Interface variants of a minibinder against a bacterial nucleotidyltransferase family protein

Target sequence: MFLNKVCDALQTDQIPYAVVGGYAVALHGAPRGTLDVDFVIQWTLDNLIKTEKALKGLGLVSRIPVDAQSVFNFRDEYILQRNLIAWNFYDPINPSHQVDIIINYDLKGSSTKTVKTSYGSLKVLSKKDLITMKKASGRPQDLEDVKSLEST

Starting binder sequence, 93 residues: GPSKEAREEVVKMLKKLEEKFRERVEKLPEKEQRELEEYFDWFHWAIRFTEKGHIKEALLFIKALLEVAKEHPEVGGEEFVKVFEEIIKKLTQ

Co-folded model of the target and the binder:
């Protein structure tokens, strides 16, 4: 499963990460269909460089012409000027295999939960921190996800 | 790195290219306009990083836009390619 392949690569390189977005909602037991792979990392230059290397090692390429150094150094420019909050990587051979690094969130100070799947273990942002993150985002889908998470 | 005067000249060149790109894109069917919409963001960052003197970052976007101009002759083509090549030369002297 592509989600587990991504998470395994991050874990192998000892990158502190957590799955977020629709997969995280589903992993906490709320109803949610998605194929989007979204994750956050502990936000350091070293971790972002390692993340870029790990994703490229899976055969993924960046959708925009940036590298980890640029994204880290100019994070605010990307977010504030054009609302770029996700750094997308995709497989040019199988473009349905895409992953987003969410760049407006730092995993430092957040809790994770380890979830066992039939394809292995992965880390997901804790339910509490996921609710907090989605409330701060405030999009209609995010607020629906909060209601679902609060019912589980 | 390039002087402030060279950077200001490049910014003017990039803005002229972006304006012409927009005019050509607006003549295309709506589906094709949506497919090319992301490149306006690349122009924005190329211009802004050039203005701020962040030449490495600017060149990432400028070189990528050069390739877009080659791949999309209906909105770019040889005219754009020549100007982008001149821009790169000015920023790397």
């Amino acid at each position: 499963m592509f989600l587990n392949k991504v998470c395994d690569a991050l874990q192998t390189d000892q990158i502190p990460y957590a799955v977020v977005g629709g997969y995280a909602v589903a992993l906490h037991g709320a109803p949610r269909g998605t194929l989007d792979v979204d994750f956050v990392i502990q936000w350091t230059l070293d971790n972002l460089i390692k993340t870029e290397k790990a994703l490229k090692g899976l055969g993924l390429v960046s959708r925009i012409p940036v590298d980890a150094q640029s994204v880290f150094n100019f994070r605010d420019e990307y977010i504030l000027q054009r609302n770029l909050i996700a750094w997308n990587f995709y497989d040019p051979i199988n473009p349905s295999h895409q992953v987003d690094i969410i760049i407006n969130y730092d995993l430092k100070g957040s809790s994770t939960k380890t979830v066992k799947t039939s394809y292995g273990s992965l880390k997901v942002l804790s339910k509490k921190d996921l609710i907090t993150m989605k409330k701060a985002s405030g999009r209609p889908q995010d607020l629906e996800d909060v209601k679902s998470l609060e019912s589980t | 790195g390039p002087s402030k005067e060279a950077r200001e000249e490049v910014v003017k060149m990039l803005k002229k290219l972006e304006e012409k790109f927009r005019e050509r894109v607006e003549k295309l069917p709506e589906k094709e306009q949506r497919e090319l919409e992301e490149y306006f963001d690349w122009f924005h960052w190329a211009i802004r990083f050039t203005e701020k003197g962040h030449i490495k970052e600017a060149l990432l976007f400028i070189k990528a836009l050069l390739e877009v101009a080659k791949e999309h002759p209906e909105v770019g083509g040889e005219e754009f390619v020549k100007v982008f090549e001149e821009i790169i030369k000015k920023l790397t002297q």

The target is a bacterial nucleotidyltransferase family protein, or possibly one domain of it. Its site comprises a loop (R63, I64, P65, V66 and D67) and the helical residues Q69, S70, F74, E77, Y78, Q81 and R82. The binder faces this surface with its second and third helices and the loop between them.

All structures here are computed, so every effect on binding is a prediction rather than a measurement. Changes are always to the binder, and each mutant is made from and compared with the working design, meaning the best one so far.

1. The first mutant changes W to V at position 42, in the second helix, where the tryptophan rests against target I64 and P65. The modelled interaction gets much weaker, and the starting design is retained. No reliable placement on the target emerges, so new contacts cannot be described. Valine may be too small to replace the indole ring.

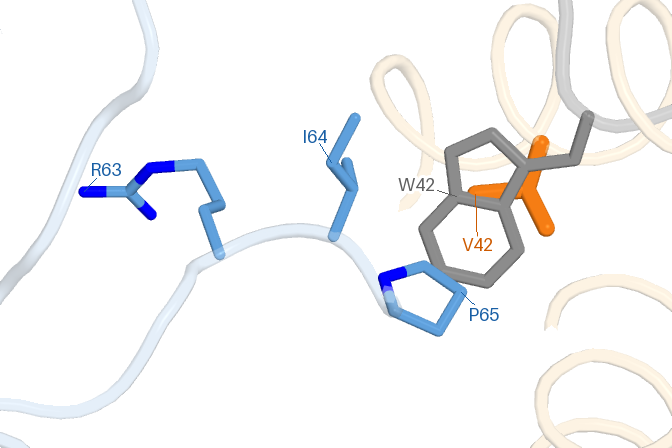
W to V at position 42, with the old side chain in gray, the new one in orange and target R63, I64 and P65 in blue. Each close-up shows one of several predicted models, with close polar atoms joined by dashes; some don't hold up in repeat predictions, and the text doesn't count them.

2. F to V at position 49 replaces a second-helix ring lying against target F74 and Y78. The result is a far weaker modelled interaction. Valine reaches only F74, and binder F61 also loses Y78, which suggests that phenylalanine holds together an aromatic cluster spanning the two proteins.

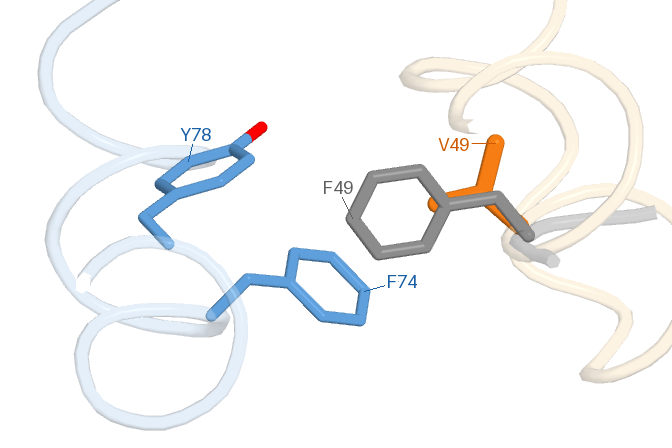
F to V at position 49, beside target F74 and Y78.

3. A to G at position 64, in the third helix, removes a methyl group that touches target P65. The modelled interaction gets stronger, and this mutant becomes the working design. Glycine only grazes P65. It may let the target loop sit more comfortably, but the contacts do not establish a reason.

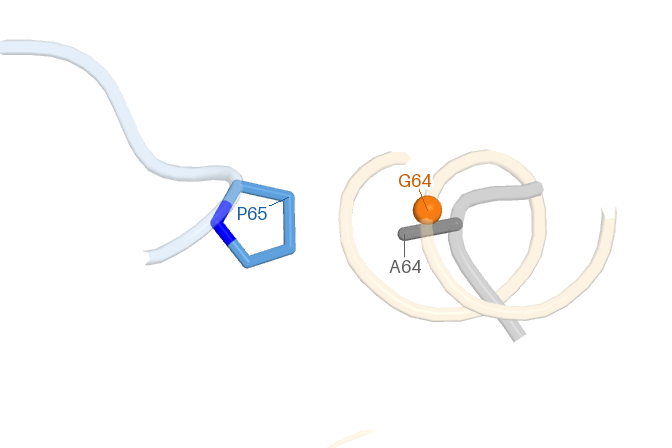
A to G at position 64, beside target P65.

4. W to L at position 42 puts an aliphatic side chain in place of the indole on target I64 and P65. In the model, the interaction weakens greatly. Leucine still touches both residues, so their identity does not explain the loss. Together with the valine result, this suggests a need for tryptophan's broad, flat surface.

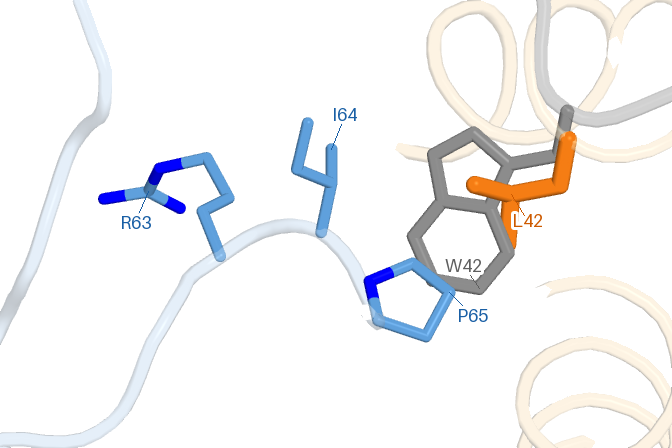
W to L at position 42, with target R63, I64 and P65.

5. This mutant combines W to H at position 45, H to V at position 54 and K to H at position 56. On the target, the tryptophan covers E77, Y78, Q81 and R82, the histidine meets F74, and the lysine brushes D67 and Q69. The modelled interaction becomes much weaker. Binder V54 keeps F74 and H56 hydrogen-bonds to D67, but H45 retains only Y78. That shrunken coverage is a plausible cause, though no change is isolated.

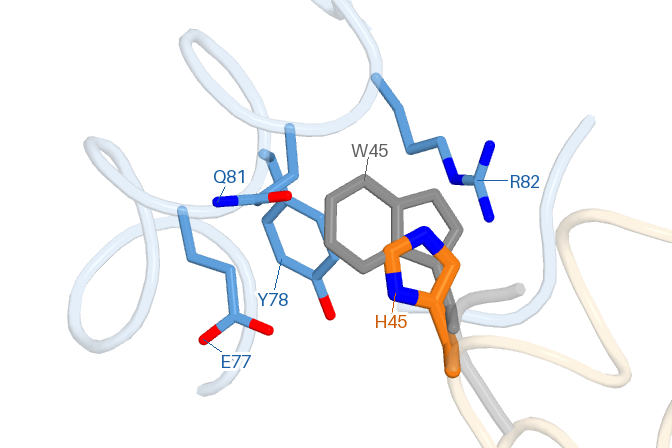
W to H at position 45, with target E77, Y78, Q81 and R82.

6. W to F at position 45 accompanies L to Q at position 60 and F to W at position 61. Beforehand, binder W45 covers target E77, Y78, Q81 and R82, L60 skims the target loop and S70, and F61 contacts P65, V66 and Y78. A stronger modelled interaction results, and all three changes enter the working design. F45 gives up E77, Q60 hydrogen-bonds to D67 and S70, and W61 adds I64 and a hydrogen bond to Y78. The larger ring with its NH donor may help, but the gain belongs to the set.

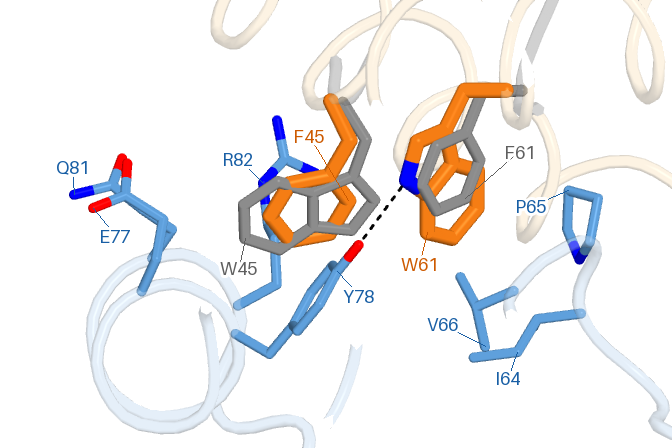
W to F at position 45 and F to W at position 61, with target I64, P65, V66, E77, Y78, Q81 and R82.

7. Q to L at position 60 restores leucine where glutamine hydrogen-bonds to target D67 and S70. The modelled interaction is essentially unchanged, and glutamine stays. Leucine makes only glancing contacts, so those bonds seem to add little, perhaps because water satisfies the same groups about as well.

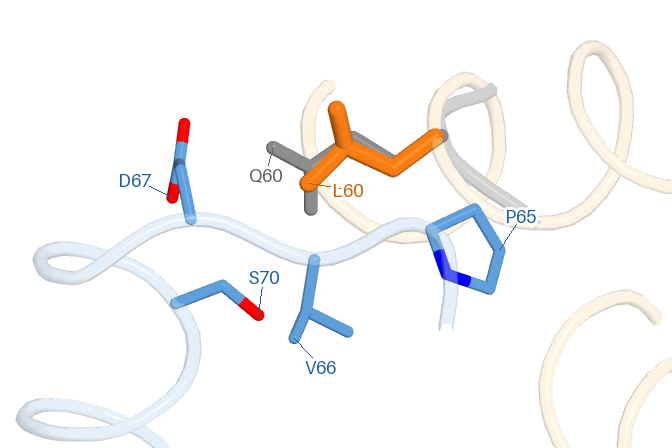
Q to L at position 60, near target P65, V66, D67 and S70.

8. H to W at position 54 enlarges a binder loop residue that leans on target F74. Predicted strength holds steady, and the change is not adopted. Tryptophan touches F74 and E77, while binder R48 stops packing against E77, so one contact may simply replace another.

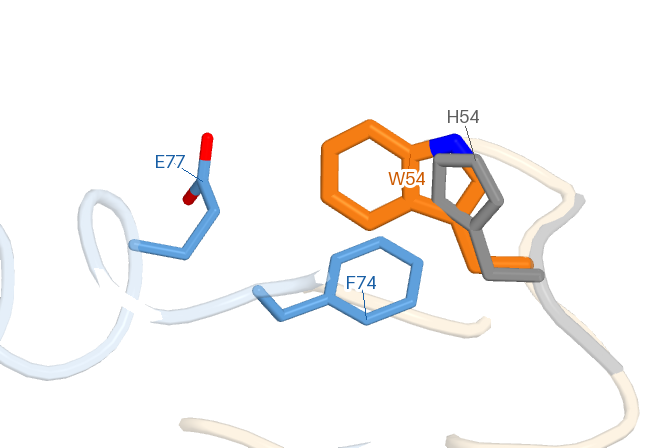
H to W at position 54, beside target F74 and E77.

9. Here the changes are R to F at position 48, Q to R at position 60 and W to F at position 61. Binder R48 forms a salt bridge with target E77 and touches Q81, Q60 bonds to D67 and S70, and W61 spans I64, P65, V66 and Y78. The modelled interaction stays about level, leaving the working design as it is. F48 lies against E77 and Q81, R60 touches P65 and pairs with D67, and F61 loses I64 and the Y78 hydrogen bond. Gains and losses may cancel.

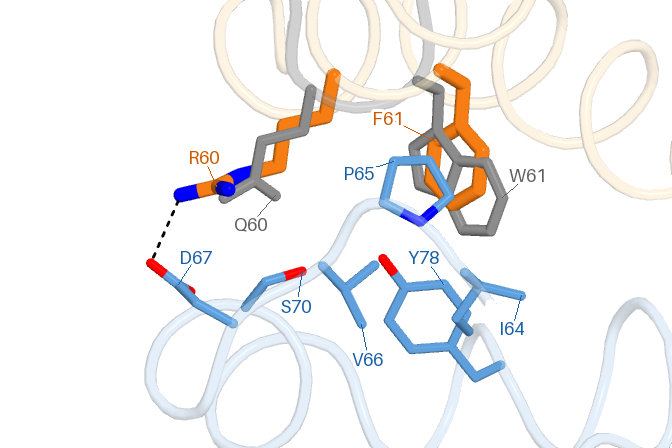
W to F at position 61 and Q to R at position 60, with target I64, P65, V66, D67, S70 and Y78.

10. E to D at position 38 joins F to V at position 49 and W to M at position 61. The glutamate scarcely reaches target R63, the phenylalanine contacts F74, E77 and Y78, and the tryptophan links the target loop to Y78. The interaction is predicted to be far weaker. Binder D38 bonds to target N83, but V49 has no lasting contact, M61 keeps only I64, and D41 loses its salt bridge to R82. Removing both rings probably dismantles the aromatic cluster.

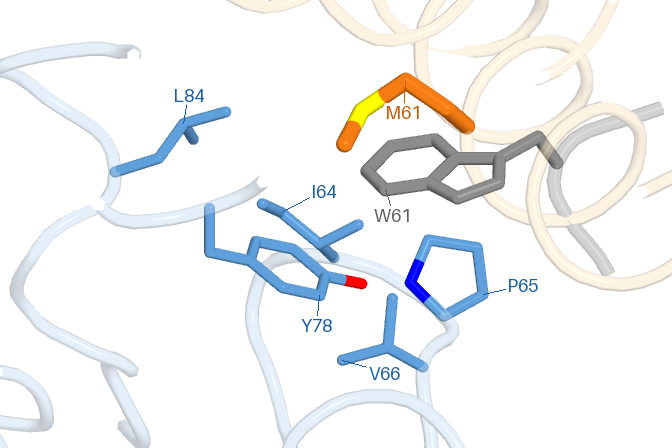
W to M at position 61, with target I64, P65, V66, Y78 and L84.

11. F to W at position 45 is paired with E to M at position 57. The phenylalanine contacts target Y78, Q81 and R82, and the glutamate lies along F74. Together they weaken the modelled interaction. Binder W45 adds E77 and M57 adds S70, while binder D41 loses packing against R82 and H44 its hydrogen bond to Q81. These neighboring losses may outweigh the additions.

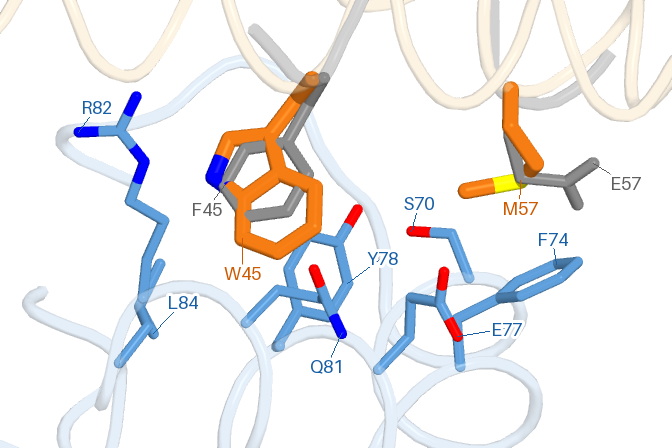
F to W at position 45 and E to M at position 57, with target S70, F74, E77, Y78, Q81, R82 and L84.

12. W to Y at position 61 exchanges the ring that spans target I64, P65, V66 and Y78. The modelled interaction gets weaker. Tyrosine preserves a hydrogen bond to Y78 but misses I64, and binder R48 and F49 no longer pack against E77. Tryptophan's reach appears to matter beyond its hydrogen bond.

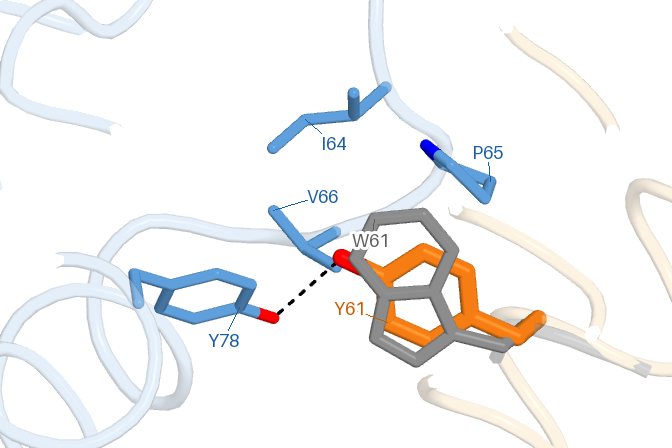
W to Y at position 61, with target I64, P65, V66 and Y78.

13. Q to Y at position 60 replaces the amide bonded to target D67 and S70. A weaker modelled interaction follows. Tyrosine touches both but bonds only to D67. Since leucine gives up both bonds without evident cost, a poor fit for the rigid ring is likelier to be responsible than the missing bond.

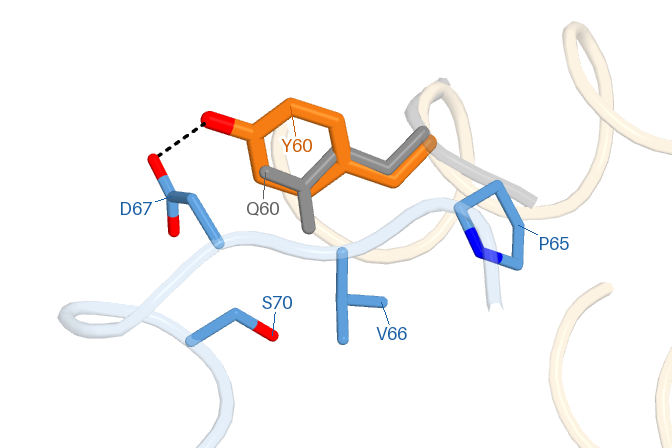
Q to Y at position 60, near target P65, V66, D67 and S70.

14. R to L at position 48 and W to V at position 61 alter, respectively, the salt-bridge partner of target E77 and the ring between the target loop and Y78. The modelled interaction weakens sharply. The complex is too uncertain for contacts to be assigned. Losing the ring is a plausible cause, although the two changes cannot be separated.

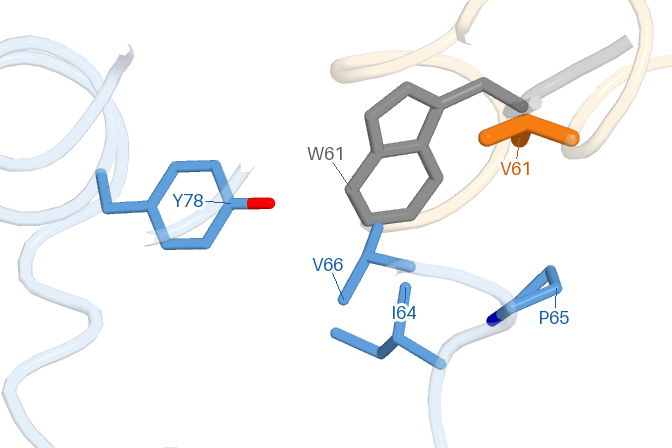
W to V at position 61, with target I64, P65, V66 and Y78.

15. This mutant carries H to I at position 54, Q to K at position 60 and G to Y at position 64. The histidine touches target F74, the glutamine bonds to D67 and S70, and the glycine grazes P65. The modelled interaction comes out weaker. Binder I54 keeps F74, K60 pairs with D67 and bonds to S70, and Y64 meets P65 and bonds to the R63 backbone. However, binder W42 loses P65 and D41 loses R82, so the bulky tyrosine may displace established contacts.

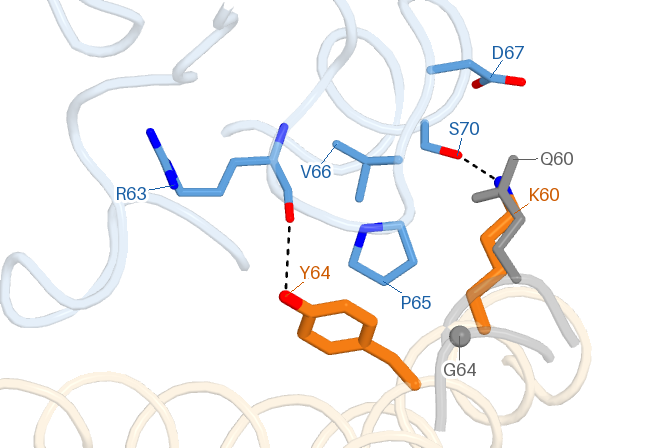
Q to K at position 60 and G to Y at position 64, with target R63, P65, V66, D67 and S70.

16. E to F at position 57 places a ring where glutamate lies along target F74. No appreciable difference in strength is predicted, and glutamate remains. Phenylalanine also reaches Q69 and S70, and binder K52 gains a salt bridge to E77, but R48 loses Q81 and Q60 its bond to S70. The trade appears roughly even.

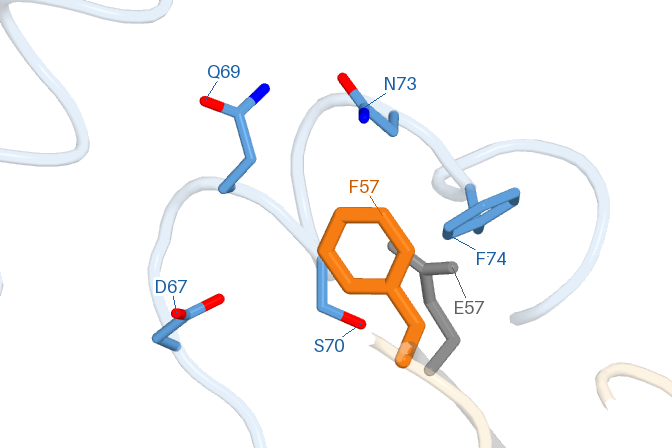
E to F at position 57, with target D67, Q69, S70, N73 and F74.

17. F to W at position 45 now comes with R to Y at position 48. The phenylalanine contacts target Y78, Q81 and R82, while the arginine touches Q81 and pairs with E77. The modelled interaction strengthens, and both changes join the working design. Binder W45 adds E77, and Y48 lies against E77 and Q81 with no salt bridge. Because W45 also appears in mutant 11, the benefit may depend on tyrosine or on the two rings together.

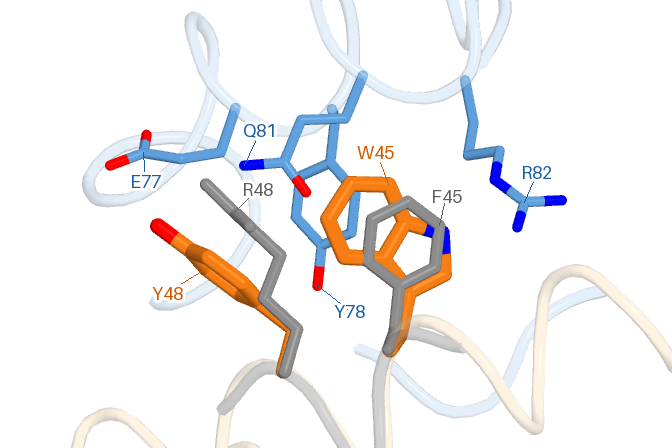
F to W at position 45 and R to Y at position 48, with target E77, Y78, Q81 and R82.

18. Y to N at position 48 and H to V at position 54 replace one ring on target E77 and Q81 and another on F74. The pair makes the modelled interaction weaker. Valine keeps F74, but asparagine hardly reaches Q81, and binder K56 and Q60 lose their polar links to D67. Reduced packing at position 48 probably contributes, though valine is never tested alone at position 54.

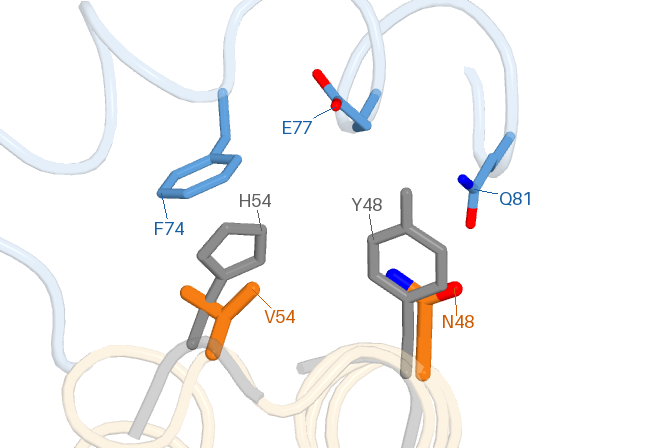
Y to N at position 48 and H to V at position 54, with target F74, E77 and Q81.

The best design overall is mutant 17, with a confidently predicted interface and a much stronger modelled interaction than the start. Its net changes are R to Y at position 48, L to Q at position 60, F to W at position 61 and A to G at position 64.

Final binder sequence: GPSKEAREEVVKMLKKLEEKFRERVEKLPEKEQRELEEYFDWFHWAIYFTEKGHIKEALQWIKGLLEVAKEHPEVGGEEFVKVFEEIIKKLTQ

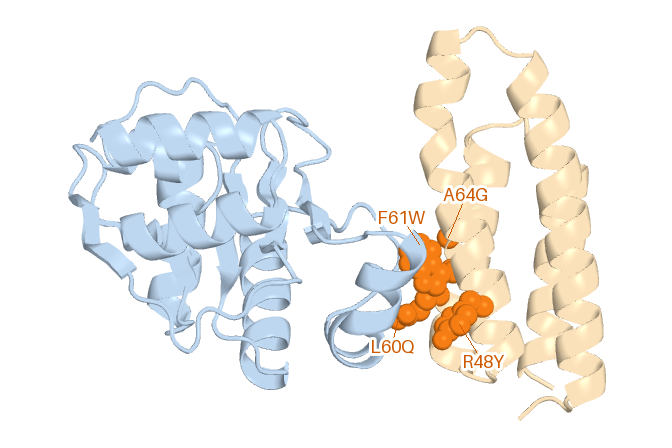
The final complex, with the target in pale blue, the binder in pale orange and side chains that differ from the start as orange spheres.

For this target, the predictions favor a binder with a broad aromatic face. Binder W42 covers target I64 and P65, F49 meets F74 and Y78, and W61 spans the target loop while hydrogen-bonding to Y78. Binder W45 and Y48 are favored as a pair over target E77, Y78, Q81 and R82, where even the polar side chains offer methylene groups for packing. Glycine is preferred at binder position 64, next to target P65.

Binder positions 54, 57 and 60 are more tolerant, accepting tryptophan, phenylalanine and leucine, respectively, with little predicted effect. The predictions disfavor aliphatic replacements at positions 42 and 49 and tyrosine at 60 or 61. They also disfavor combinations that remove the ring at 61, put histidine at 45 or asparagine at 48, or add bulk at 64. Preserving the aromatic core is expected to matter more than adding contacts around its edge.